# Substitutions in a nanobody directed against a TraR/DksA family regulator

The target was a TraR/DksA family transcriptional regulator from Candidatus Jorgensenbacteria, or possibly one domain of it.

Target sequence: MSLSEKQIKEFETRLLAEKKEIEEGIEKMRADLDFGDDTDHLDEEADETEEMTKFIGVKKPLEEKMAAIDVALERIKNGTYDKCESCGKEIELEVLEAAPESGLCKSCKIK

Starting nanobody, numbered sequentially along the chain: DVQLVESGGGLVQPGGSLRLSCAASESIAGILYMAWYRQGPGEQRELVAVIFRLGITGYADSVKGRFTISRDNAKNMVYLLMSNLRPEDTAVYYCNRSRRSPWGQGTQVTVSS

Here is the predicted structure of the unmutated complex.
């Protein structure tokens, strides 16, 4: 069963909110690393560099999720949001409710 | 500042599982992100997992696929479900809303080889 215009609009709103939150969350985490206390410790600069490396490892998957959100938003504009990118069948509502950036139906995700 | 109390650590065999809990003294519903960190002996504290207010999660490469972070805003709880534990996961685990916020005592996880 295809999604209604209302359902698609609700998913679009959620996608935009999630993208904004990821952007804000990444910036907040980065800002918290950048000389995060008021003490003037020279050794903290070295620690912040190592912490920045580990932050980048967490940041990359979040950026990949933002890219998937952008693809999903484009699919909404193109009218293909609810069609599986692999098989062309409709993506189940429960899949999109769990992960609105999904581009695959349940059976194709298993593959 | 929000007071945070970690619990659920212990001694576990490799391949085992533990669920860590983080109890907050006040509402976490509006906090942009909550995170778990860990610190091994003589090591620096490292970010392990993050969960955003809307439920979006991120994980360090070393734990991806094995650890799951979740939050229960109604109970003011953050959890870390750890599975397929390895000796290198041995550390004191901390939860926090920011590296700038005061740290709790943490909870020790020891994975014996």
């Amino acid at each position: 069963m295809s999604l209604s215009e209302k359902q698609i609009k609700e998913f679009e709103t959620r996608l935009l909110a999630e993208k904004k939150e990821i952007e804000e969350g990444i910036e907040k985490m980065r800002a918290d690393l950048d000389f995060g206390d008021d003490t003037d410790h020279l050794d903290e600069e070295a620690d912040e560099t190592e912490e920045m490396t580990k932050f980048i490892g967490v940041k990359k998957p979040l950026e990949e999720k933002m890219a998937a959100i952008d693809v999903a938003l484009e699919r909404i504009k193109n009218g293909t949001y609810d069609k599986c990118e692999s098989c062309g069948k409709e993506i189940e509502l429960e899949v999109l409710e769990a992960a609105p950036e999904s581009g695959l139906c349940k059976s194709c995700k298993i593959k | 500042d929000v007071q945070l109390v970690e619990s659920g650590g212990g001694l576990v065999q490799p391949g085992g599982s533990l669920r860590l809990s983080c109890a907050a003294s006040e509402s976490i519903a509006g906090i942009l992100y909550m995170a778990w960190y860990r610190q091994g002996p003589g090591e620096q504290r490292e970010l392990v997992a993050v969960i955003f207010r809307l439920g979006i999660t991120g994980y360090a490469d070393s734990v991806k696929g094995r650890f799951t972070i979740s939050r229960d805003n109604a109970k003011n709880m953050v959890y870390l479900l750890m599975s397929n534990l390895r000796p290198e996961d041995t550390a004191v685990y901390y939860c926090n809303r920011s590296r700038r916020s005061p740290w709790g005592q943490g909870t020790q996880v020891t994975v014996s080889s």

All structures and binding effects described here were computed rather than measured.

## Step 1: L54K

L54K gave a worse predicted binder than the starting design, which served as the first baseline. In CDR2, L54 had rested against target A17, E18 and E21, with a backbone hydrogen bond to E21. Lysine might seem to suit these glutamates, but the variant could not be placed reliably on the target. The position may have needed nonpolar bulk more than a complementary charge.

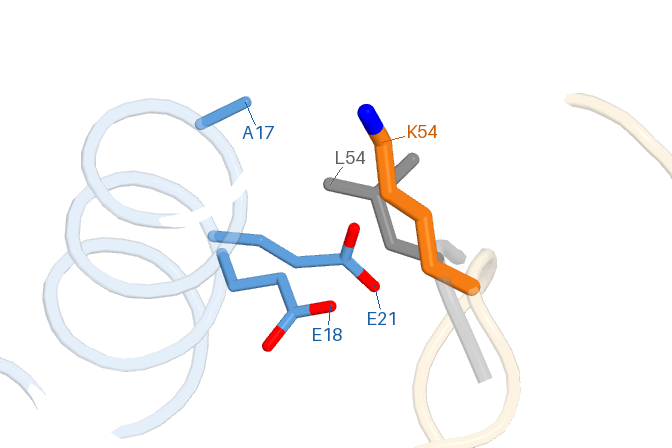
L54K beside target A17, E18 and E21, with the old side chain gray, the new one orange and target residues blue. Throughout, dashed lines are the polar contacts of just the one model drawn; some don't hold up in repeat predictions, and the text doesn't count them.

## Step 2: S98D

For S98D, predicted binding was on a par with the baseline. The CDR3 serine had formed a hydrogen bond with target D32. Aspartate instead made a salt bridge with target K28, while bringing its negative charge close to that of D32. Attraction and repulsion plausibly cancelled, and serine was retained.

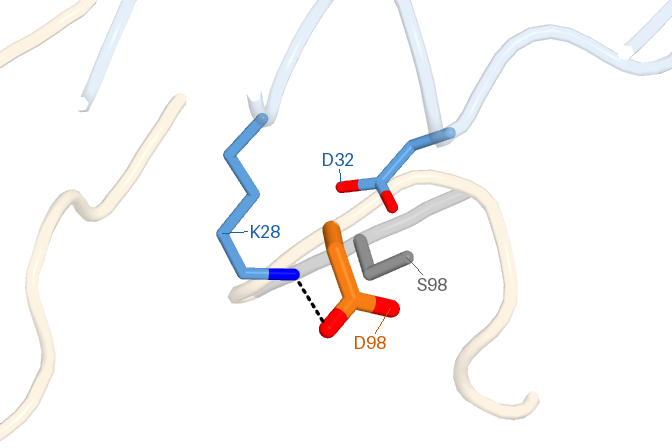
S98D with target K28 and D32.

## Step 3: L32Y

The L32Y variant was expected to bind less avidly than the baseline. Binder L32, in CDR1, had lain along a target helix at E21, E24, G25 and K28. Tyrosine hydrogen-bonded to E24 and still touched K28, but left E21 and G25. CDR2 also lost packing, as binder F52, L54 and I56 parted from target I22, A17 and E18, respectively. The larger ring may have unsettled the neighbouring loop, at a cost the hydrogen bond did not repay.

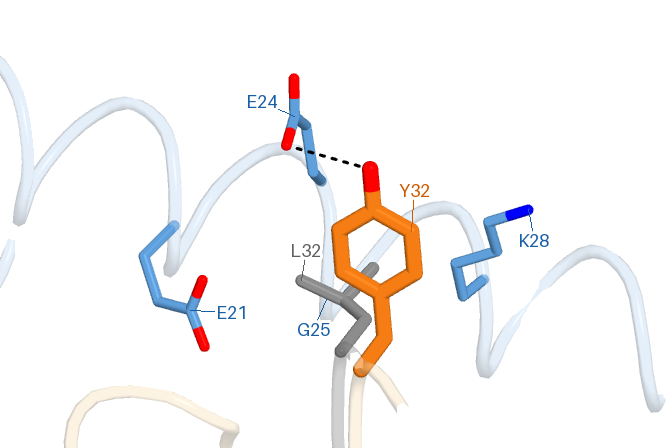
L32Y with target E21, E24, G25 and K28.

## Step 4: L32I

The computed verdict on L32I was essentially unchanged binding. Like tyrosine, isoleucine met target E24 and K28 but not E21 or G25. This time CDR2 kept its contacts, and binder R100 gained one with target F35. The comparison suggested that tyrosine's penalty arose from disturbing CDR2. Leucine remained in the baseline.

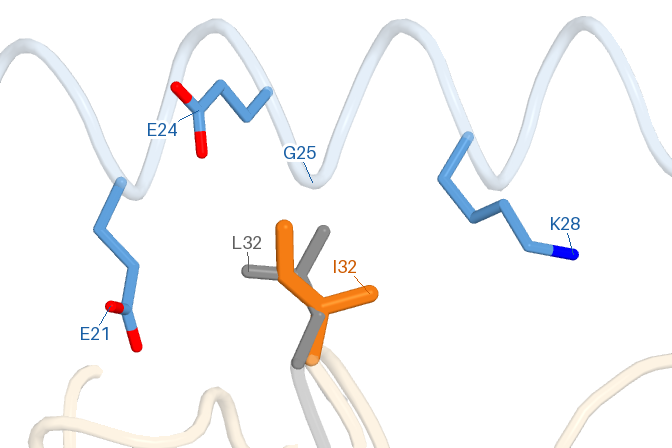
L32I with target E21, E24, G25 and K28.

## Step 5: L54T

Against the target, L54T made for a worse binder in the model. No dependable pose emerged once threonine replaced the leucine that had covered target A17, E18 and E21. A short polar residue had now fared poorly here, as had a long charged one. Since either could in principle supply the backbone hydrogen bond, the missing ingredient was probably a sizeable hydrophobic side chain.

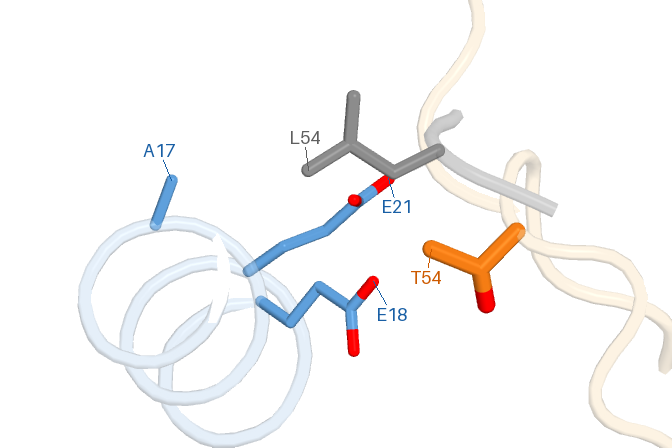
L54T with target A17, E18 and E21.

## Step 6: Y33W, V50I and I56M

Together, Y33W, V50I and I56M gave a far worse predicted binder. In CDR1, Y33 had packed against target K28 and M29 and hydrogen-bonded to D32. In CDR2, V50 had touched target M29, and I56 had met E18, I22 and K65. The variant's placement was too uncertain to assign new contacts. Bulkier or longer side chains may have crowded the interface, and tryptophan lacks the tyrosine hydroxyl, but no single substitution could be blamed.

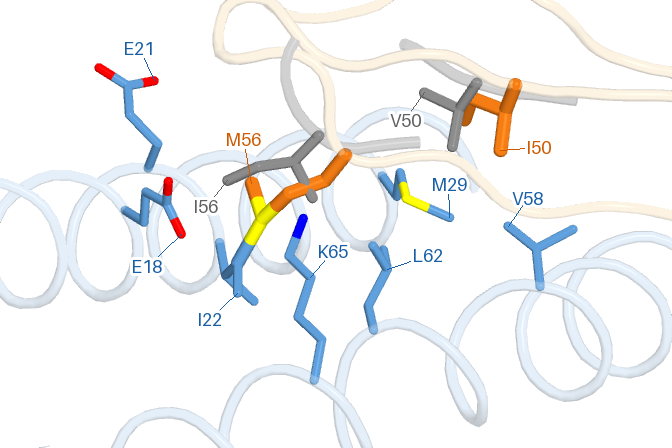
V50I and I56M with target E18, E21, I22, M29, V58, L62 and K65.

## Step 7: R100K

Modelled binding of the R100K variant roughly matched the baseline. The CDR3 arginine had hydrogen-bonded to the backbone of target A31. Lysine preserved that bond, added another to the backbone of D34 and leaned against target D32. Both side chains are long, positive hydrogen-bond donors, which may explain their equivalence. The added contacts brought no evident benefit, and the substitution was not kept.

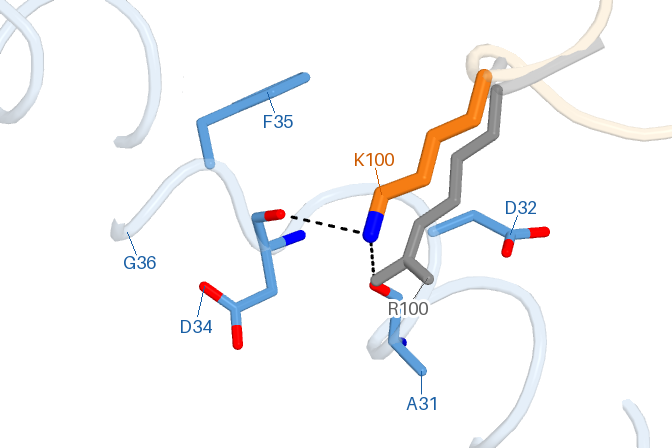
R100K with target A31, D32, D34, F35 and G36.

## Step 8: F52L, T57P and R100Q

The variant carrying F52L, T57P and R100Q was predicted to bind more avidly than the baseline, and replaced it. In CDR2, F52 had spanned target E21, I22, G25, M29 and L62, whereas the smaller leucine reached only E21 and I22. Proline at binder position 57 merely grazed target L62, as threonine had. Q100 exchanged arginine's bond to target A31 for a backbone hydrogen bond and packing at F35. Elsewhere, binder V50 gained target V58, and binder L32 lost E21.

Proline may have stiffened CDR2, or glutamine may have suited the target loop better. None of the substitutions was tested alone, however, so the gain belonged to the set.

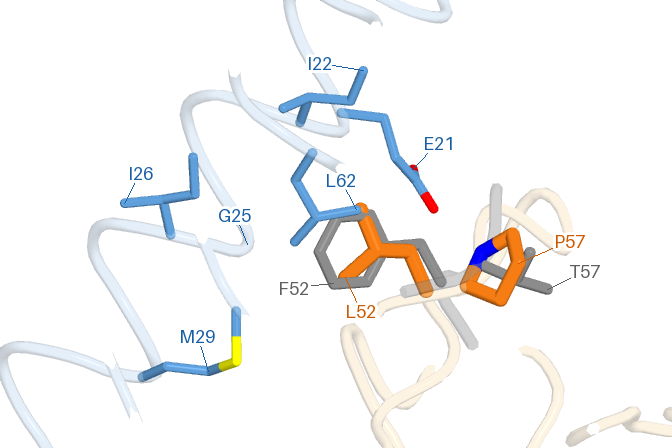
F52L and T57P with target E21, I22, G25, I26, M29 and L62.

## Step 9: Y33K

The verdict on Y33K was reduced predicted binding. Lysine retained tyrosine's packing against target K28 and M29 and turned the hydrogen bond with D32 into a salt bridge. Binder L32 and L52 gained target E21 and G25, respectively, but L32 lost K28 and binder R99 lost its packing against E51. A flexible chain probably supported this region less well than a rigid ring, even with a favourable charge.

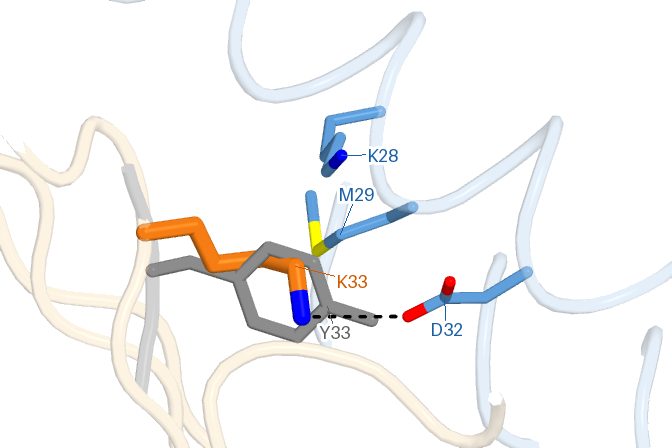
Y33K with target K28, M29 and D32.

## Step 10: L52N

L52N made for a far worse modelled binder, and the complex could no longer be predicted with confidence. L52 had packed against target E21 and I22. Asparagine is of similar size but polar, and its amide would be costly to bury beside an isoleucine. Since both phenylalanine and leucine had supported a pose, hydrophobic character appeared to matter more here than exact shape.

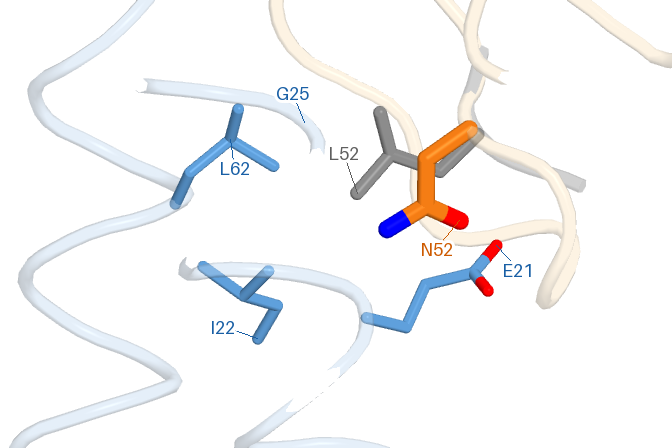
L52N laid onto the earlier design's pose, with target E21, I22, G25 and L62.

## Step 11: S98I

S98I gave a better predicted binder and was carried forward. By this stage, serine made only marginal contact with target D32. Isoleucine packed against target M29, D32, L33 and F55, reaching a largely hydrophobic patch that neither serine nor aspartate had used. Burial of this surface was the likely source of the gain. Binder R99 also acquired packing and a backbone hydrogen bond at target L33, and L52 reached target L62, although binder L32 lost G25.

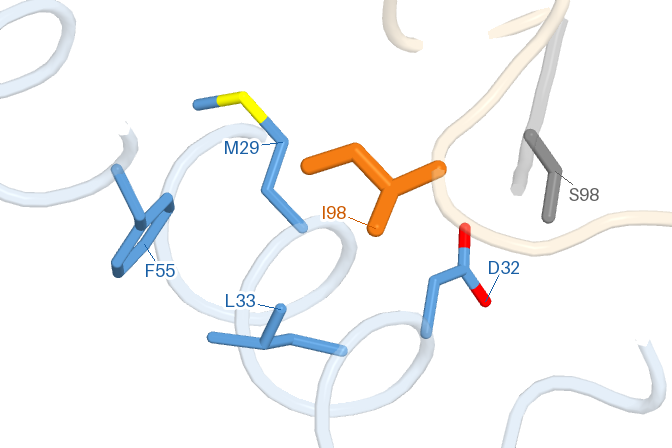
S98I with target M29, D32, L33 and F55.

## Step 12: Y33M

For Y33M, the computed result was a large loss relative to the baseline. Tyrosine had contacted target K28, M29 and D32, with a hydrogen bond to the last. Methionine touched only G25 and M29. The effects spread, as binder I98 lost target L33 and F55, and L52 lost L62. Taken with Y33K, this suggested that tyrosine supplied both a firm packing surface and a link to D32. Lysine had offered the link, whereas methionine offered neither.

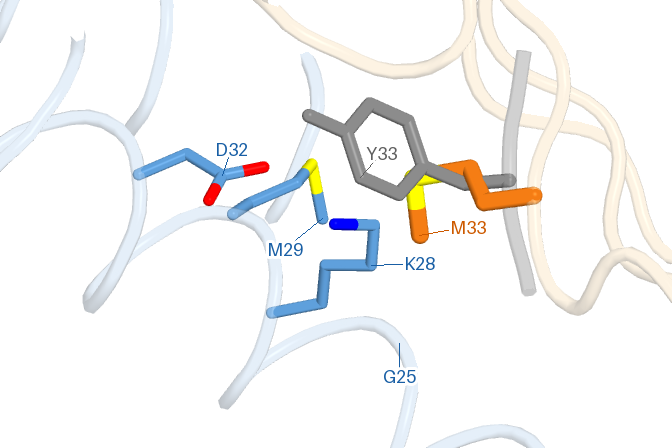
Y33M with target G25, K28, M29 and D32.

## Step 13: S101V

The S101V variant was expected to bind about as well as the baseline. In CDR3, S101 had made a backbone hydrogen bond to target D37. Valine instead packed against D38, which also gained a salt bridge with binder R45. This acidic loop offered little hydrophobic surface, and the exchange of contacts apparently balanced out. Serine stayed.

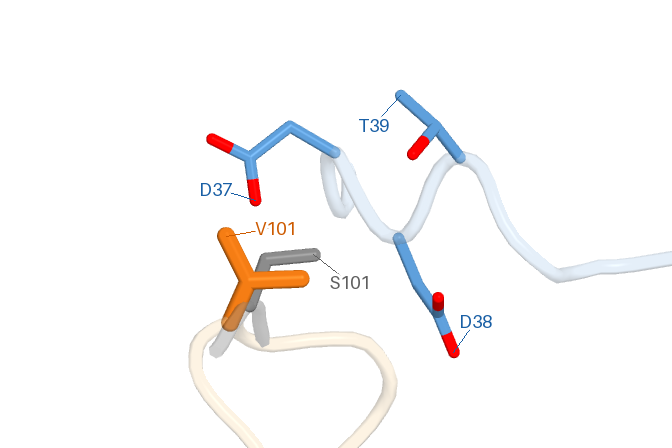
S101V with target D37, D38 and T39.

## Step 14: Y59E

The modelled verdict on Y59E was improved binding, and the variant became the baseline. At the end of CDR2, tyrosine had only brushed target G57, V58 and P61, and glutamate likewise brushed G57 and P61. Framework residue L47 gained packing against target K54. A negative charge might suit this lysine-bearing target helix, but the contacts did not clearly explain the gain.

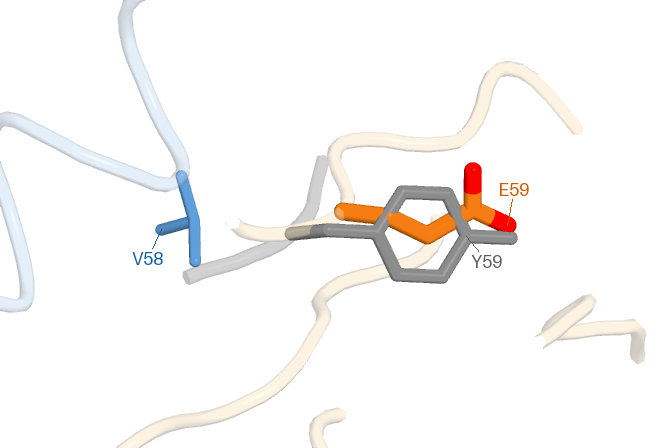
Y59E with target V58.

## Step 15: L32P, Y33L and L54F

Combining L32P, Y33L and L54F made for a far worse predicted binder, with no trustworthy pose. Binder L32 had touched target K28, Y33 had engaged K28, M29 and D32, and L54 had held E21. Proline could have distorted CDR1, and leucine at position 33 could not reproduce the hydrogen bond to D32. Earlier steps cast suspicion on the loss of tyrosine, but this variant could not separate the effects.

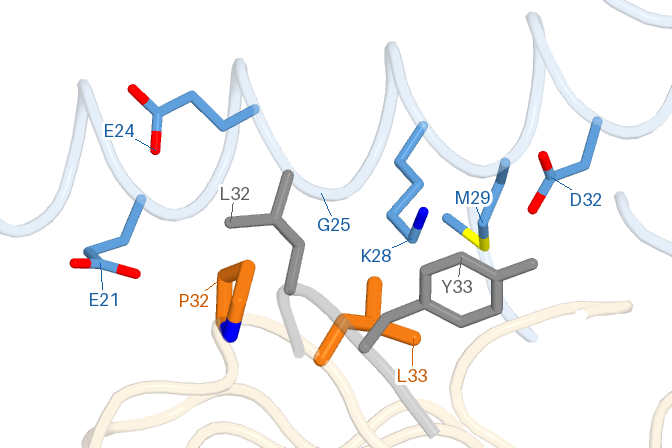
L32P and Y33L with target E21, E24, G25, K28, M29 and D32.

## Step 16: L54F

On its own, L54F produced no appreciable change in predicted binding and was not adopted. Phenylalanine maintained leucine's packing and backbone hydrogen bond at target E21. Binder L52 gained target G25, while binder R53 lost its salt bridge with E21. Tolerance of phenylalanine, unlike lysine or threonine on the earlier baseline, supported a preference for hydrophobic bulk. It also pointed to the CDR1 substitutions as the likelier cause of the loss in step 15.

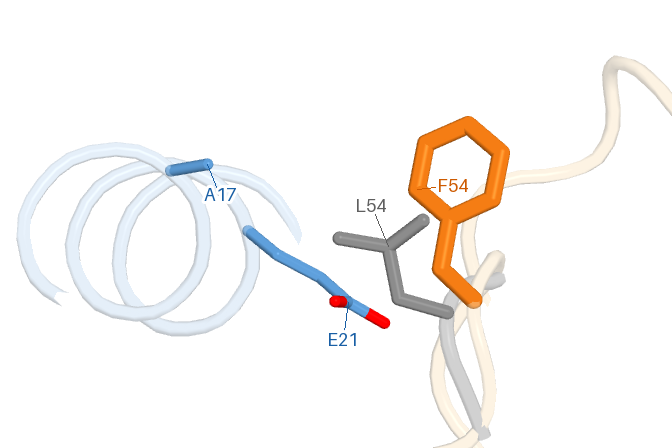
L54F with target A17 and E21.

## The final design

The best design was that of step 14, which carried F52L, T57P, S98I, Y59E and R100Q. It was predicted to bind far better than the starting nanobody, and its interface was modelled with confidence.

Final sequence: DVQLVESGGGLVQPGGSLRLSCAASESIAGILYMAWYRQGPGEQRELVAVILRLGIPGEADSVKGRFTISRDNAKNMVYLLMSNLRPEDTAVYYCNRIRQSPWGQGTQVTVSS

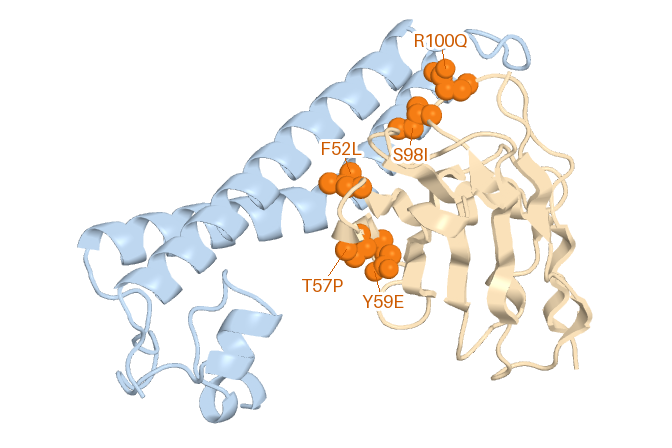
The whole final complex, with the target pale blue, the binder pale orange and side chains that differ from the start as orange spheres.

## What the target wants from a binder

The predictions favoured hydrophobic packing along the target's helices, despite their many charges. Binder position 98 did best with isoleucine against target M29, L33 and F55. Position 52 called for a nonpolar residue beside target I22, and position 54 for leucine or phenylalanine against E21. Tyrosine was preferred at position 33, where it combined packing on target K28 and M29 with a hydrogen bond to D32. Position 32 accepted leucine or isoleucine, and glutamate was favoured over tyrosine at 59.

Binder L47, V50 and I56 provided further packing in the final model. Binder E46, R53 and D61 formed salt bridges with target K54, E21 and K60, respectively, while binder R99, S101 and W103 held the target loop around D37 and D38. These residues were either untested or not shown to be individually necessary.

The predictions argued against polar residues at binder positions 52 and 54, tyrosine at 32, and replacing Y33. They also gave little reason to pursue charge pairing at the expense of fit, since the salt bridges introduced at positions 33 and 98 brought no predicted gain.